# Fitting a nanobody to a Martelella MarR regulator

The surface this nanobody covers, on a MarR family transcriptional regulator from Martelella, is largely helical and mixes hydrophobic with charged side chains. All structures and outcomes here are model predictions rather than experimental findings.

Target: MSAAAVTLFDKPAVAAPRSALTAAQREALRHVHTYRRHRNTLTGGWYLGPKFFKRATIAALVREGLVRREKNTIAGKDYRLELTMAGIMALEKLEKPDAR

Starting binder: QVQLVETGGGLVQAGGSLRLSCAASGRTISDYYIAWFRQAPGTEREFVALITPSRLTNYADSVKGRFVISRDNDKNMAYLQMNSLKSEDTAIYYCGALDSSVLADFRLPSSYAYWGQGTQVTVSS

Structure prediction before any mutation:
């Protein structure tokens, strides 16, 4: 593995997301991918489709490098959330049916 | 060993659509990330789209909203539906396979162990 790949993939949230993330964080990660409609609120929380997630939940996903904010072309202030490469890999592990 | 063969390329007018197929043999692709890359003359292979075993997808910014990747594990196939084609989409398109158990940057061509020979897509304006 390259040094960059090792540092990214050594993070517990990428290597073992079921145990490293809270239930709210895992659900938020899935909602970022599942729903196109994202809305950031004044308190910093997010609606991801029909469900609200607290600022702390989303901030943790950003801090772990699983999610990033992207500027929306509408109004320039509306950010969408997008799964990073690490986020896709983590969510893939969560989607596998062979969870113990 | 996984063998991959791309089909569906051709000449199409700008604004048109094409559907590329990636047929796999030798092994089922059910545990593989399948990706499409493309290469225009004088450039390096560029990531286009990825689909995971669980059907999560990722797209290059240049194709978001226009291209749709899919897979059919029962037929050992992956597909790239290309809509609203532009002249800058002209390239040879390759499908690649990466074992999902391998921790690698899926947007880099060097991460992929298996490749097809490619299919030419030409978009006339």
């Amino acid at each position: 593995m390259s040094a960059a790949a090792v540092t990214l993939f050594d993070k517990p949230a990428v290597a073992a997301p079921r145990s490293a993330l809270t239930a709210a964080q895992r659900e938020a990660l899935r909602h970022v991918h599942t729903y196109r409609r994202h809305r950031n609120t004044l308190t910093g929380g997010w609606y991801l489709g029909p469900k609200f997630f607290k600022r702390a939940t989303i901030a943790a996903l950003v801090r772990e490098g699983l999610v990033r904010r992207e500027k929306n072309t509408i109004a320039g202030k509306d950010y969408r959330l997008e799964l990073t490469m690490a986020g896709i890999m983590a969510l893939e592990k969560l989607e596998k049916p062979d969870a113990r | 060993q996984v063998q991959l063969v791309e089909t569906g390329g051709g000449l199409v007018q700008a604004g048109g659509s094409l559907r590329l197929s990636c047929a796999a043999s030798g092994r089922t692709i059910s545990d593989y990330y399948i990706a499409w890359f493309r290469q225009a003359p004088g450039t390096e292979r560029e990531f286009v789209a990825l689909i995971t075993p669980s059907r999560l997808t990722n797209y290059a910014d240049s194709v978001k909203g226009r291209f749709v990747i899919s897979r059919d594990n029962d037929k050992n196939m992956a597909y790239l539906q290309m809509n609203s084609l532009k002249s800058e989409d002209t390239a040879i398109y390759y499908c690649g396979a990466l074992d999902s158990s391998v921790l690698a940057d899926f947007r880099l061509p060097s991460s992929y162990a298996y490749w097809g020979q490619g299919t030419q897509v030409t978009v006339s304006s």

Numbering runs sequentially along each chain, without an antibody scheme. Residues belong to the binder unless labelled as the target's. Each round modifies the running best, initially the starting binder.

## Round 1

In CDR2, Thr52 hydrogen-bonds to target Glu92, Leu56 lies against target His33, Leu91 and Glu92, and Thr57 grazes the surface. CDR3's Leu103 meets target Phe9. What happens with arginine in place of Thr52, asparagine of Leu56, histidine of Thr57 and phenylalanine of Leu103?

Result: Computed binding drops sharply. No reliable pose emerges to show which swap is responsible.

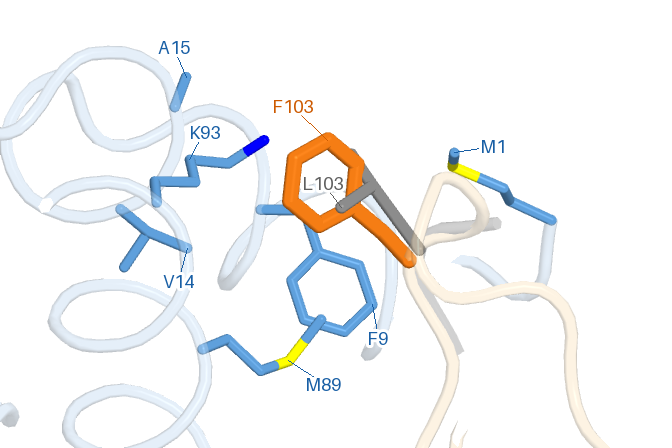
Phenylalanine (orange) in place of Leu103 (gray), overlaid on the earlier pose near target Phe9 and Ala15 (blue). Each close-up shows one of several predicted models, with close polar atoms joined by dashes; the description keeps to bonds found in a majority of the models.

## Round 2

Like Thr52, Ser54 hydrogen-bonds to target Glu92; Asn58 skims target Leu83 and Ile88. What follows from glutamine in place of Thr52, arginine of Ser54 and phenylalanine of Asn58?

Result: This is a far poorer predicted binder, with no dependable pose. Longer side chains may be unable to reproduce the two hydroxyls' close hydrogen bonds.

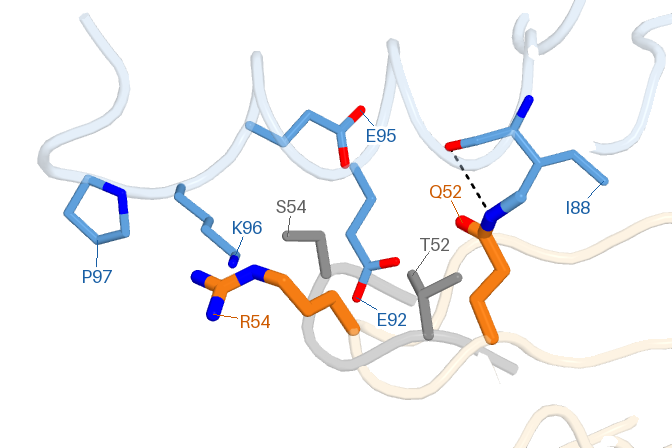
Arginine in place of Ser54 and glutamine of Thr52, near target Glu92 and Glu95.

## Round 3

CDR1's Tyr33 brushes target Met89 and Glu92, while CDR3's Phe106 rests on target Met85 and Ile88. What about phenylalanine in place of Tyr33 and proline of Phe106?

Result: Computed binding goes up, and both swaps carry forward. Both new residues contact target Met89. Pro106, Leu50 and Arg107 meet target Met85, which Asp105 leaves, and Leu56 gains target Ile88. Shedding a hydroxyl and stiffening CDR3 may help the binder settle against the greasy methionines.

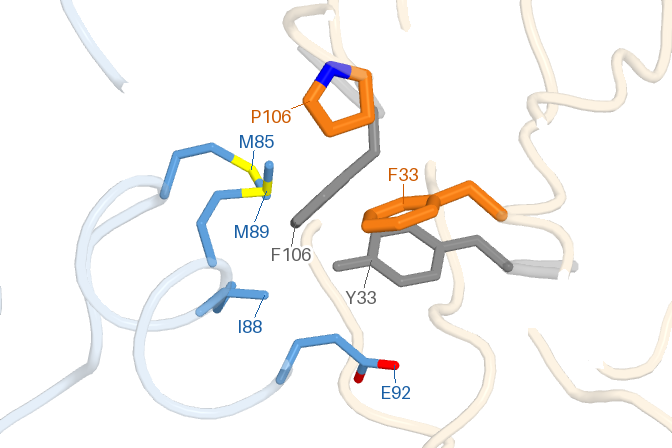
Proline in place of Phe106 and phenylalanine of Tyr33, near target Met85 and Met89.

## Round 4

Thr57 grazes target Ile88, Ala104 grazes target Phe9 and Met89, and Arg107 leans on target Met85. How does the design fare with isoleucine in place of Thr57, threonine of Ala104 and glycine of Arg107?

Result: A better predicted binder, it becomes the running best. The new residues hardly touch the target, so the benefit may be indirect. Asp31 gains a salt bridge to target Lys96, Phe33 reaches target Glu92, and framework Phe47 meets target Met85. Leu56 loses target Ile88, and Ser100 its hydrogen bond to target Lys96.

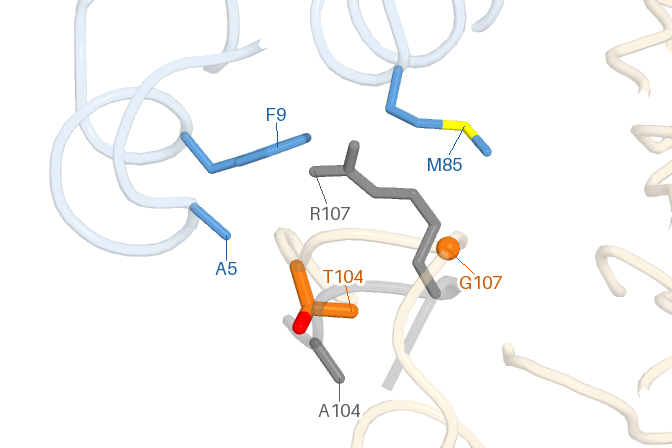
Threonine in place of Ala104 and glycine of Arg107, near target Phe9 and Met85.

## Round 5

Leu50 contacts target Met85, Leu56 target His33, Leu91 and Glu92, and Leu103 now target Ala15. What comes of lysine in place of Leu50, proline of Leu56 and phenylalanine of Leu103?

Result: Computed binding falls steeply, leaving the pose uncertain. Burying lysine's charge against a methionine is one plausible cost.

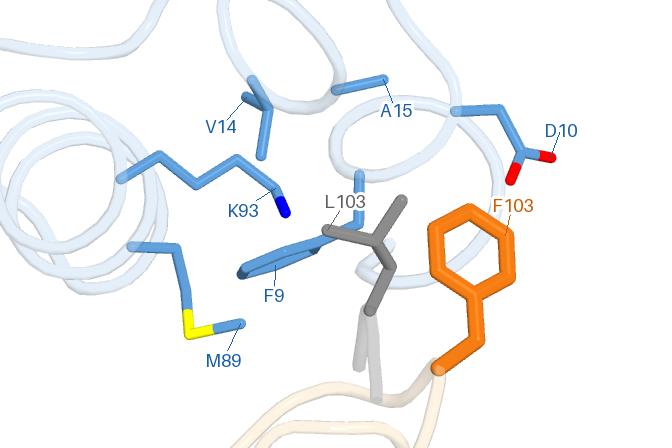
Phenylalanine in place of Leu103, overlaid on the earlier pose near target Phe9 and Ala15.

## Round 6

Asp31 pairs with target Lys96, Asn58 now contacts target Met85 and Ile88, Leu103 meets target Ala15, and Gly107 skims target Met85. What about asparagine in place of Asp31, tyrosine of Asn58, isoleucine of Leu103 and asparagine of Gly107?

Result: Computed binding rises, and all four swaps stay. The salt bridge disappears, but Tyr58 spans target Thr84, Met85 and Ile88, Asn107 contacts target Met85, and Leu56 regains target Ile88. Ile103 keeps target Ala15. Broader packing, including the aromatic ring's, probably outweighs the lost charge pair.

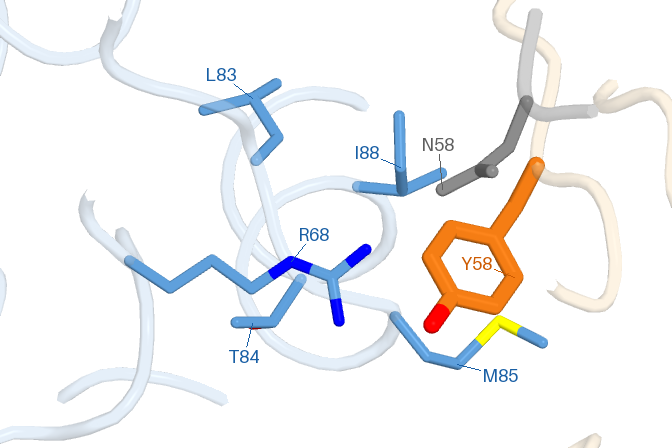
Tyrosine in place of Asn58, near target Thr84, Met85 and Ile88.

## Round 7

Phe33, Thr52 and Leu56 all contact target Glu92, and Ile57 brushes target Ile88. What happens with isoleucine in place of both Phe33 and Thr52, alanine of Leu56 and valine of Ile57?

Result: The variant is a much poorer predicted binder and cannot be placed reliably. Losing a hydroxyl and shrinking two packing side chains could both contribute.

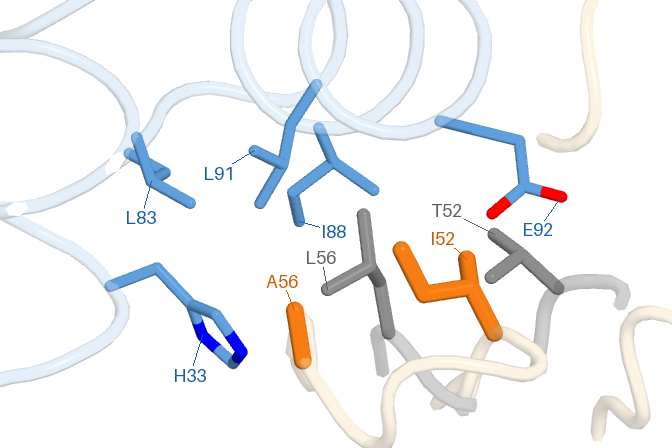
Alanine in place of Leu56 and isoleucine of Thr52, near target His33 and Glu92.

## Round 8

Phe33 touches target Met89 and Glu92, Thr52 bonds to that glutamate, and Pro106 sits against target Phe9, Met85 and Met89. What follows from tyrosine in place of Phe33, glutamine of Thr52 and leucine of Pro106?

Result: Computed binding plunges, with no trustworthy pose. Glutamine can donate hydrogen bonds but may be too long here.

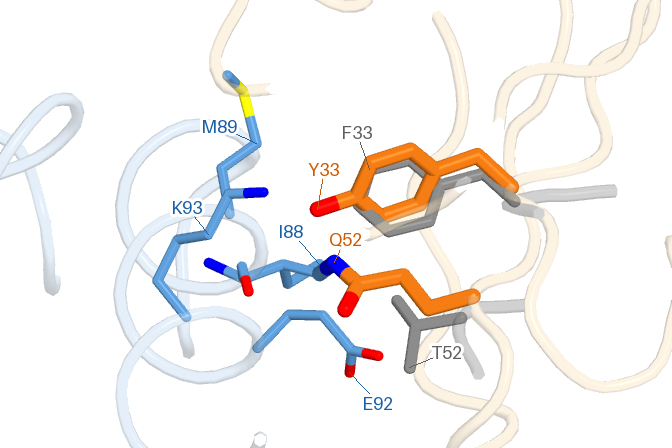
Glutamine in place of Thr52 and tyrosine of Phe33, near target Met89 and Glu92.

## Round 9

CDR1's Thr28 has no lasting contact, whereas Thr52 holds target Glu92. What about tryptophan in place of Thr28 and lysine of Thr52?

Result: Computed binding goes far down, and the pose is unresolved. Position 52 is the likelier cause, suggesting that an opposite charge cannot replace a close fit.

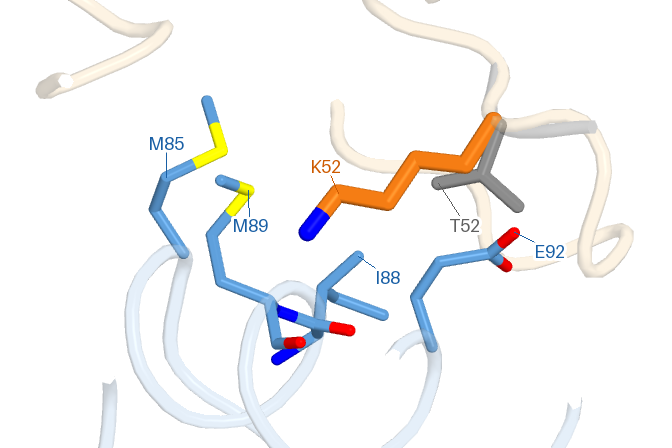
Lysine in place of Thr52, overlaid on the earlier pose near target Ile88 and Glu92.

## Round 10

Thr52 bonds to target Glu92, and Pro106 covers target Phe9, Met85 and Met89. What comes of asparagine in place of Thr52 and glutamate of Pro106?

Result: A far poorer predicted binder emerges, without a credible pose. Asparagine may miss threonine's bonding geometry, and glutamate probably suits the hydrophobic patch badly.

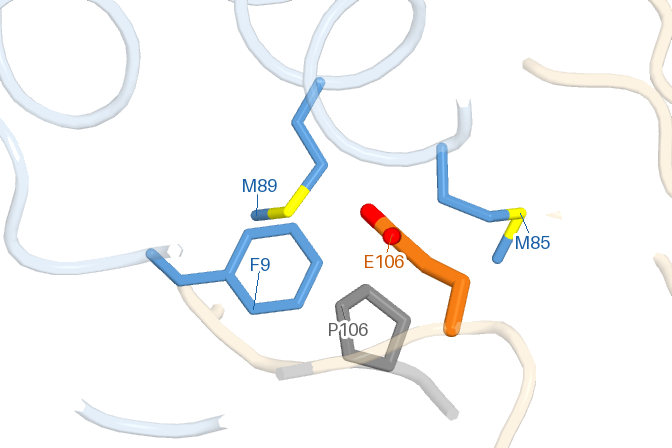
Glutamate in place of Pro106, near target Phe9, Met85 and Met89.

## Round 11

Pro106 and Asn107 share target Met85, the proline also touching target Phe9 and Met89. What happens with valine in place of Pro106 and leucine of Asn107?

Result: Computed binding drops greatly. The methionine contacts persist, but Val106 misses target Phe9. Proline's hold on loop shape may matter more than hydrophobicity alone, though leucine could also be responsible.

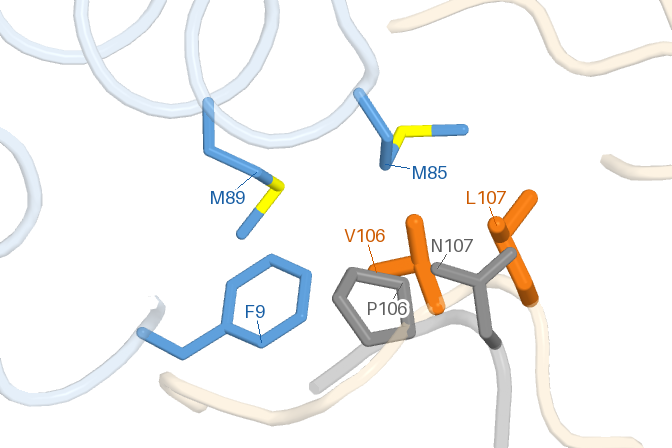
Valine in place of Pro106 and leucine of Asn107, near target Phe9 and Met85.

## Round 12

Leu56 nestles among target His33, Ile88, Leu91 and Glu92; Asn107 meets target Met85. What about histidine in place of Leu56 and leucine of Asn107?

Result: This is a much poorer predicted binder. Yet His56 keeps most contacts, adds target Glu95 and hydrogen-bonds to target Glu92, while Leu107 retains target Met85. The contacts do not explain the loss; Leu107, shared with round 11, is a suspect.

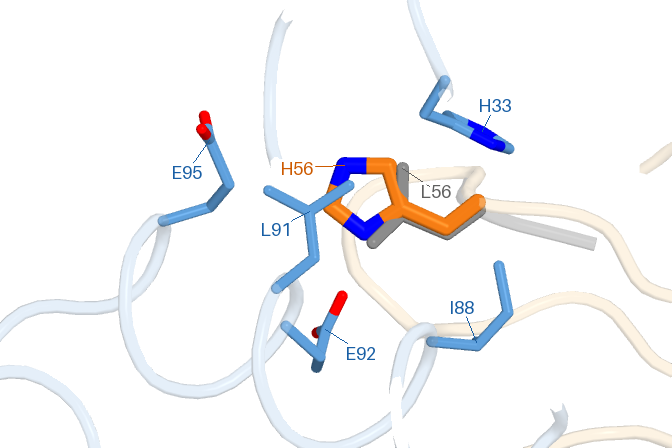
Histidine in place of Leu56, near target His33, Leu91 and Glu92.

## Round 13

Phe33 and Leu56 both press on target Glu92, Ile57 grazes target Ile88, and Ser100 grazes target Lys93. What follows from tyrosine in place of Phe33, proline of Leu56, leucine of Ile57 and phenylalanine of Ser100?

Result: Computed binding falls sharply, although Phe100 and Asn31 gain contact with target Lys96. Tyr33 keeps its predecessor's partners, but Pro56 loses target Glu92 and may distort CDR2.

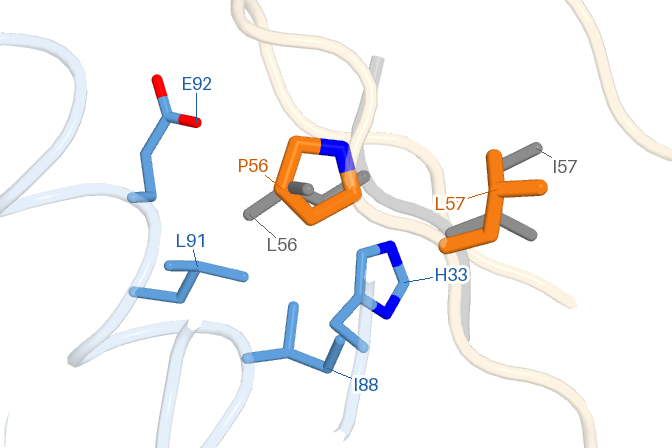
Proline in place of Leu56 and leucine of Ile57, near target His33 and Ile88.

## Round 14

Leu50 contacts target Met85, Thr52 bonds to target Glu92, and Thr104 skims target Phe9 and Met89. What about tyrosine in place of Leu50, valine of Thr52 and leucine of Thr104?

Result: The design is a far poorer predicted binder with no settled pose. Valine has threonine's shape without its hydroxyl, which implicates the hydrogen bond, though the other swaps add bulk.

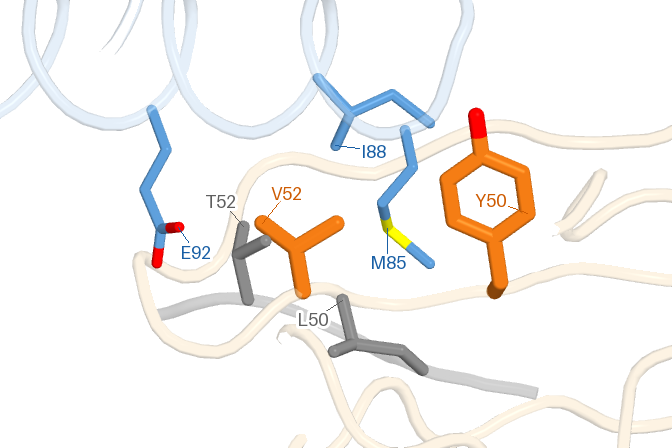
Valine in place of Thr52 and tyrosine of Leu50, near target Met85 and Glu92.

## Round 15

Leu50 rests on target Met85, while Pro53 lightly touches target Glu92 and Lys96. What happens with phenylalanine in place of Leu50 and glycine of Pro53?

Result: Computed binding is essentially unchanged, so the running best stands. Phe50 reaches target Met85, Ile88 and Met89, but glycine's flexibility may offset the extra packing.

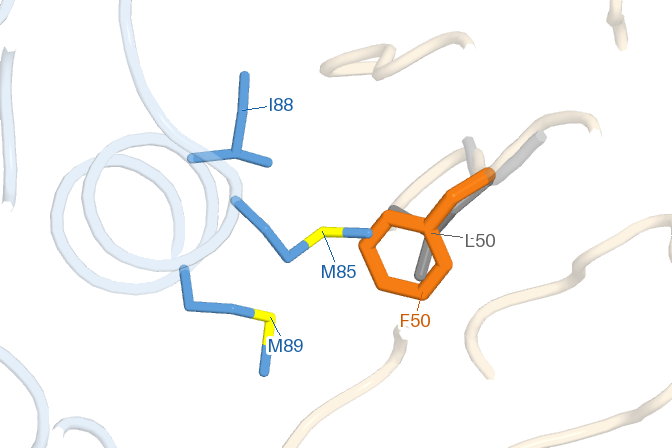
Phenylalanine in place of Leu50, near target Met85, Ile88 and Met89.

## Round 16

Ser54 makes side-chain and backbone hydrogen bonds with target Glu92; Asn31, Ile57 and Thr104 have little or no contact. What comes of aspartate in place of Asn31, alanine of Ser54, valine of Ile57 and asparagine of Thr104?

Result: Computed binding goes down. Asp31 restores the salt bridge to target Lys96, but Ala54 keeps only the backbone bond. The serine hydroxyl seems worth more than that charge pair.

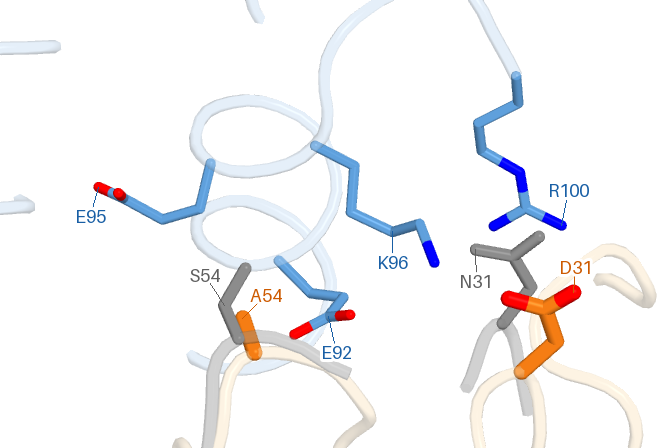
Alanine in place of Ser54 and aspartate of Asn31, near target Glu92 and Lys96.

## Round 17

Asp105 lies against target Phe9, and Asn107 against target Met85. What about tyrosine in place of Asp105 and glycine of Asn107?

Result: This is a poorer predicted binder. Tyr105 spreads across target Met1, Phe9 and Met85, while Gly107 scarcely reaches target Met85. Lost packing or a looser loop may outweigh the ring's gains.

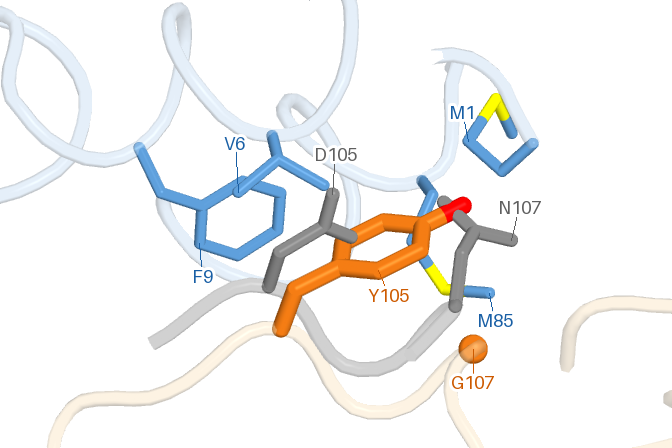
Tyrosine in place of Asp105 and glycine of Asn107, near target Phe9 and Met85.

## Round 18

Thr52, Ser54 and Leu56 surround target Glu92, and Thr104 brushes target Phe9 and Met89. What follows from glycine in place of Thr52, alanine of Ser54 and valine of both Leu56 and Thr104?

Result: Computed binding declines steeply. Val56 preserves leucine's packing partners, and Ala54, Arg55 and Val56 make backbone hydrogen bonds with target Glu92. These apparently cannot replace the two lost hydroxyls.

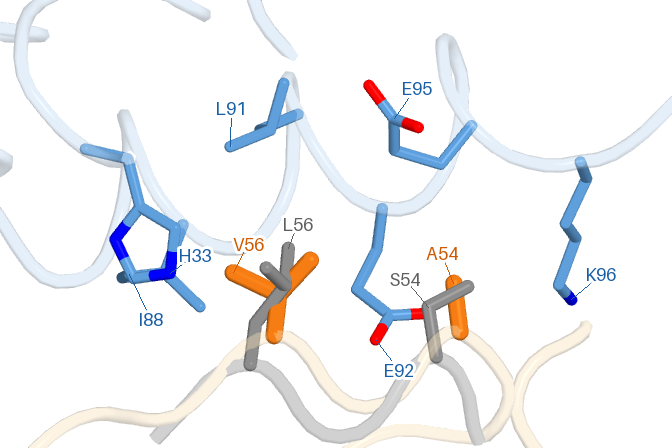
Valine in place of Leu56 and alanine of Ser54, near target Leu91 and Glu92.

## What this target wants

The overall best comes from round 6 and is a far better predicted binder than the start. It carries Asn31, Phe33, Ile57, Tyr58, Ile103, Thr104, Pro106 and Asn107.

Final binder: QVQLVETGGGLVQAGGSLRLSCAASGRTISNYFIAWFRQAPGTEREFVALITPSRLIYYADSVKGRFVISRDNDKNMAYLQMNSLKSEDTAIYYCGALDSSVITDPNLPSSYAYWGQGTQVTVSS

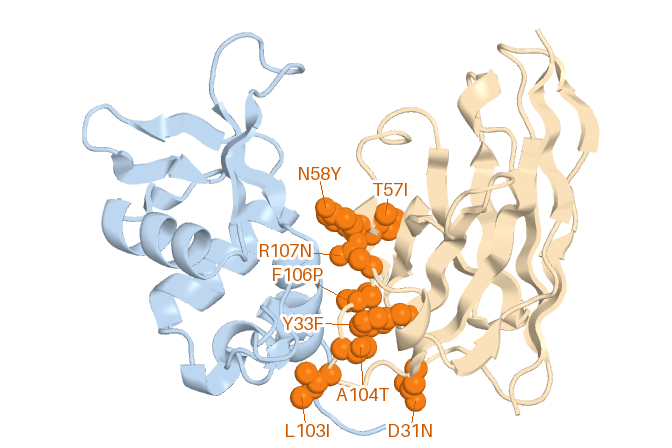
The final complex, with the target pale blue, the binder pale orange and side chains changed from the start as orange spheres.

The predictions favor small hydroxyl side chains, Thr52 and Ser54, bonding to target Glu92, with Leu56 packed alongside. They also favor largely hydrophobic cover for target Met85, Ile88 and Met89, supplied by Phe33, Phe47, Leu50, Tyr58 and Pro106 with help from Asn107. Framework Asp61 and Lys64 add salt bridges to target Arg68 and Glu82, respectively.

Because swaps always come in groups, individual roles remain inferences. Still, every variant replacing Thr52, Leu56 or Pro106 is a far poorer predicted binder. The predictions favor keeping those residues, avoiding charge at positions 50 and 106, and preserving the serine hydroxyl over gaining a salt bridge to target Lys96.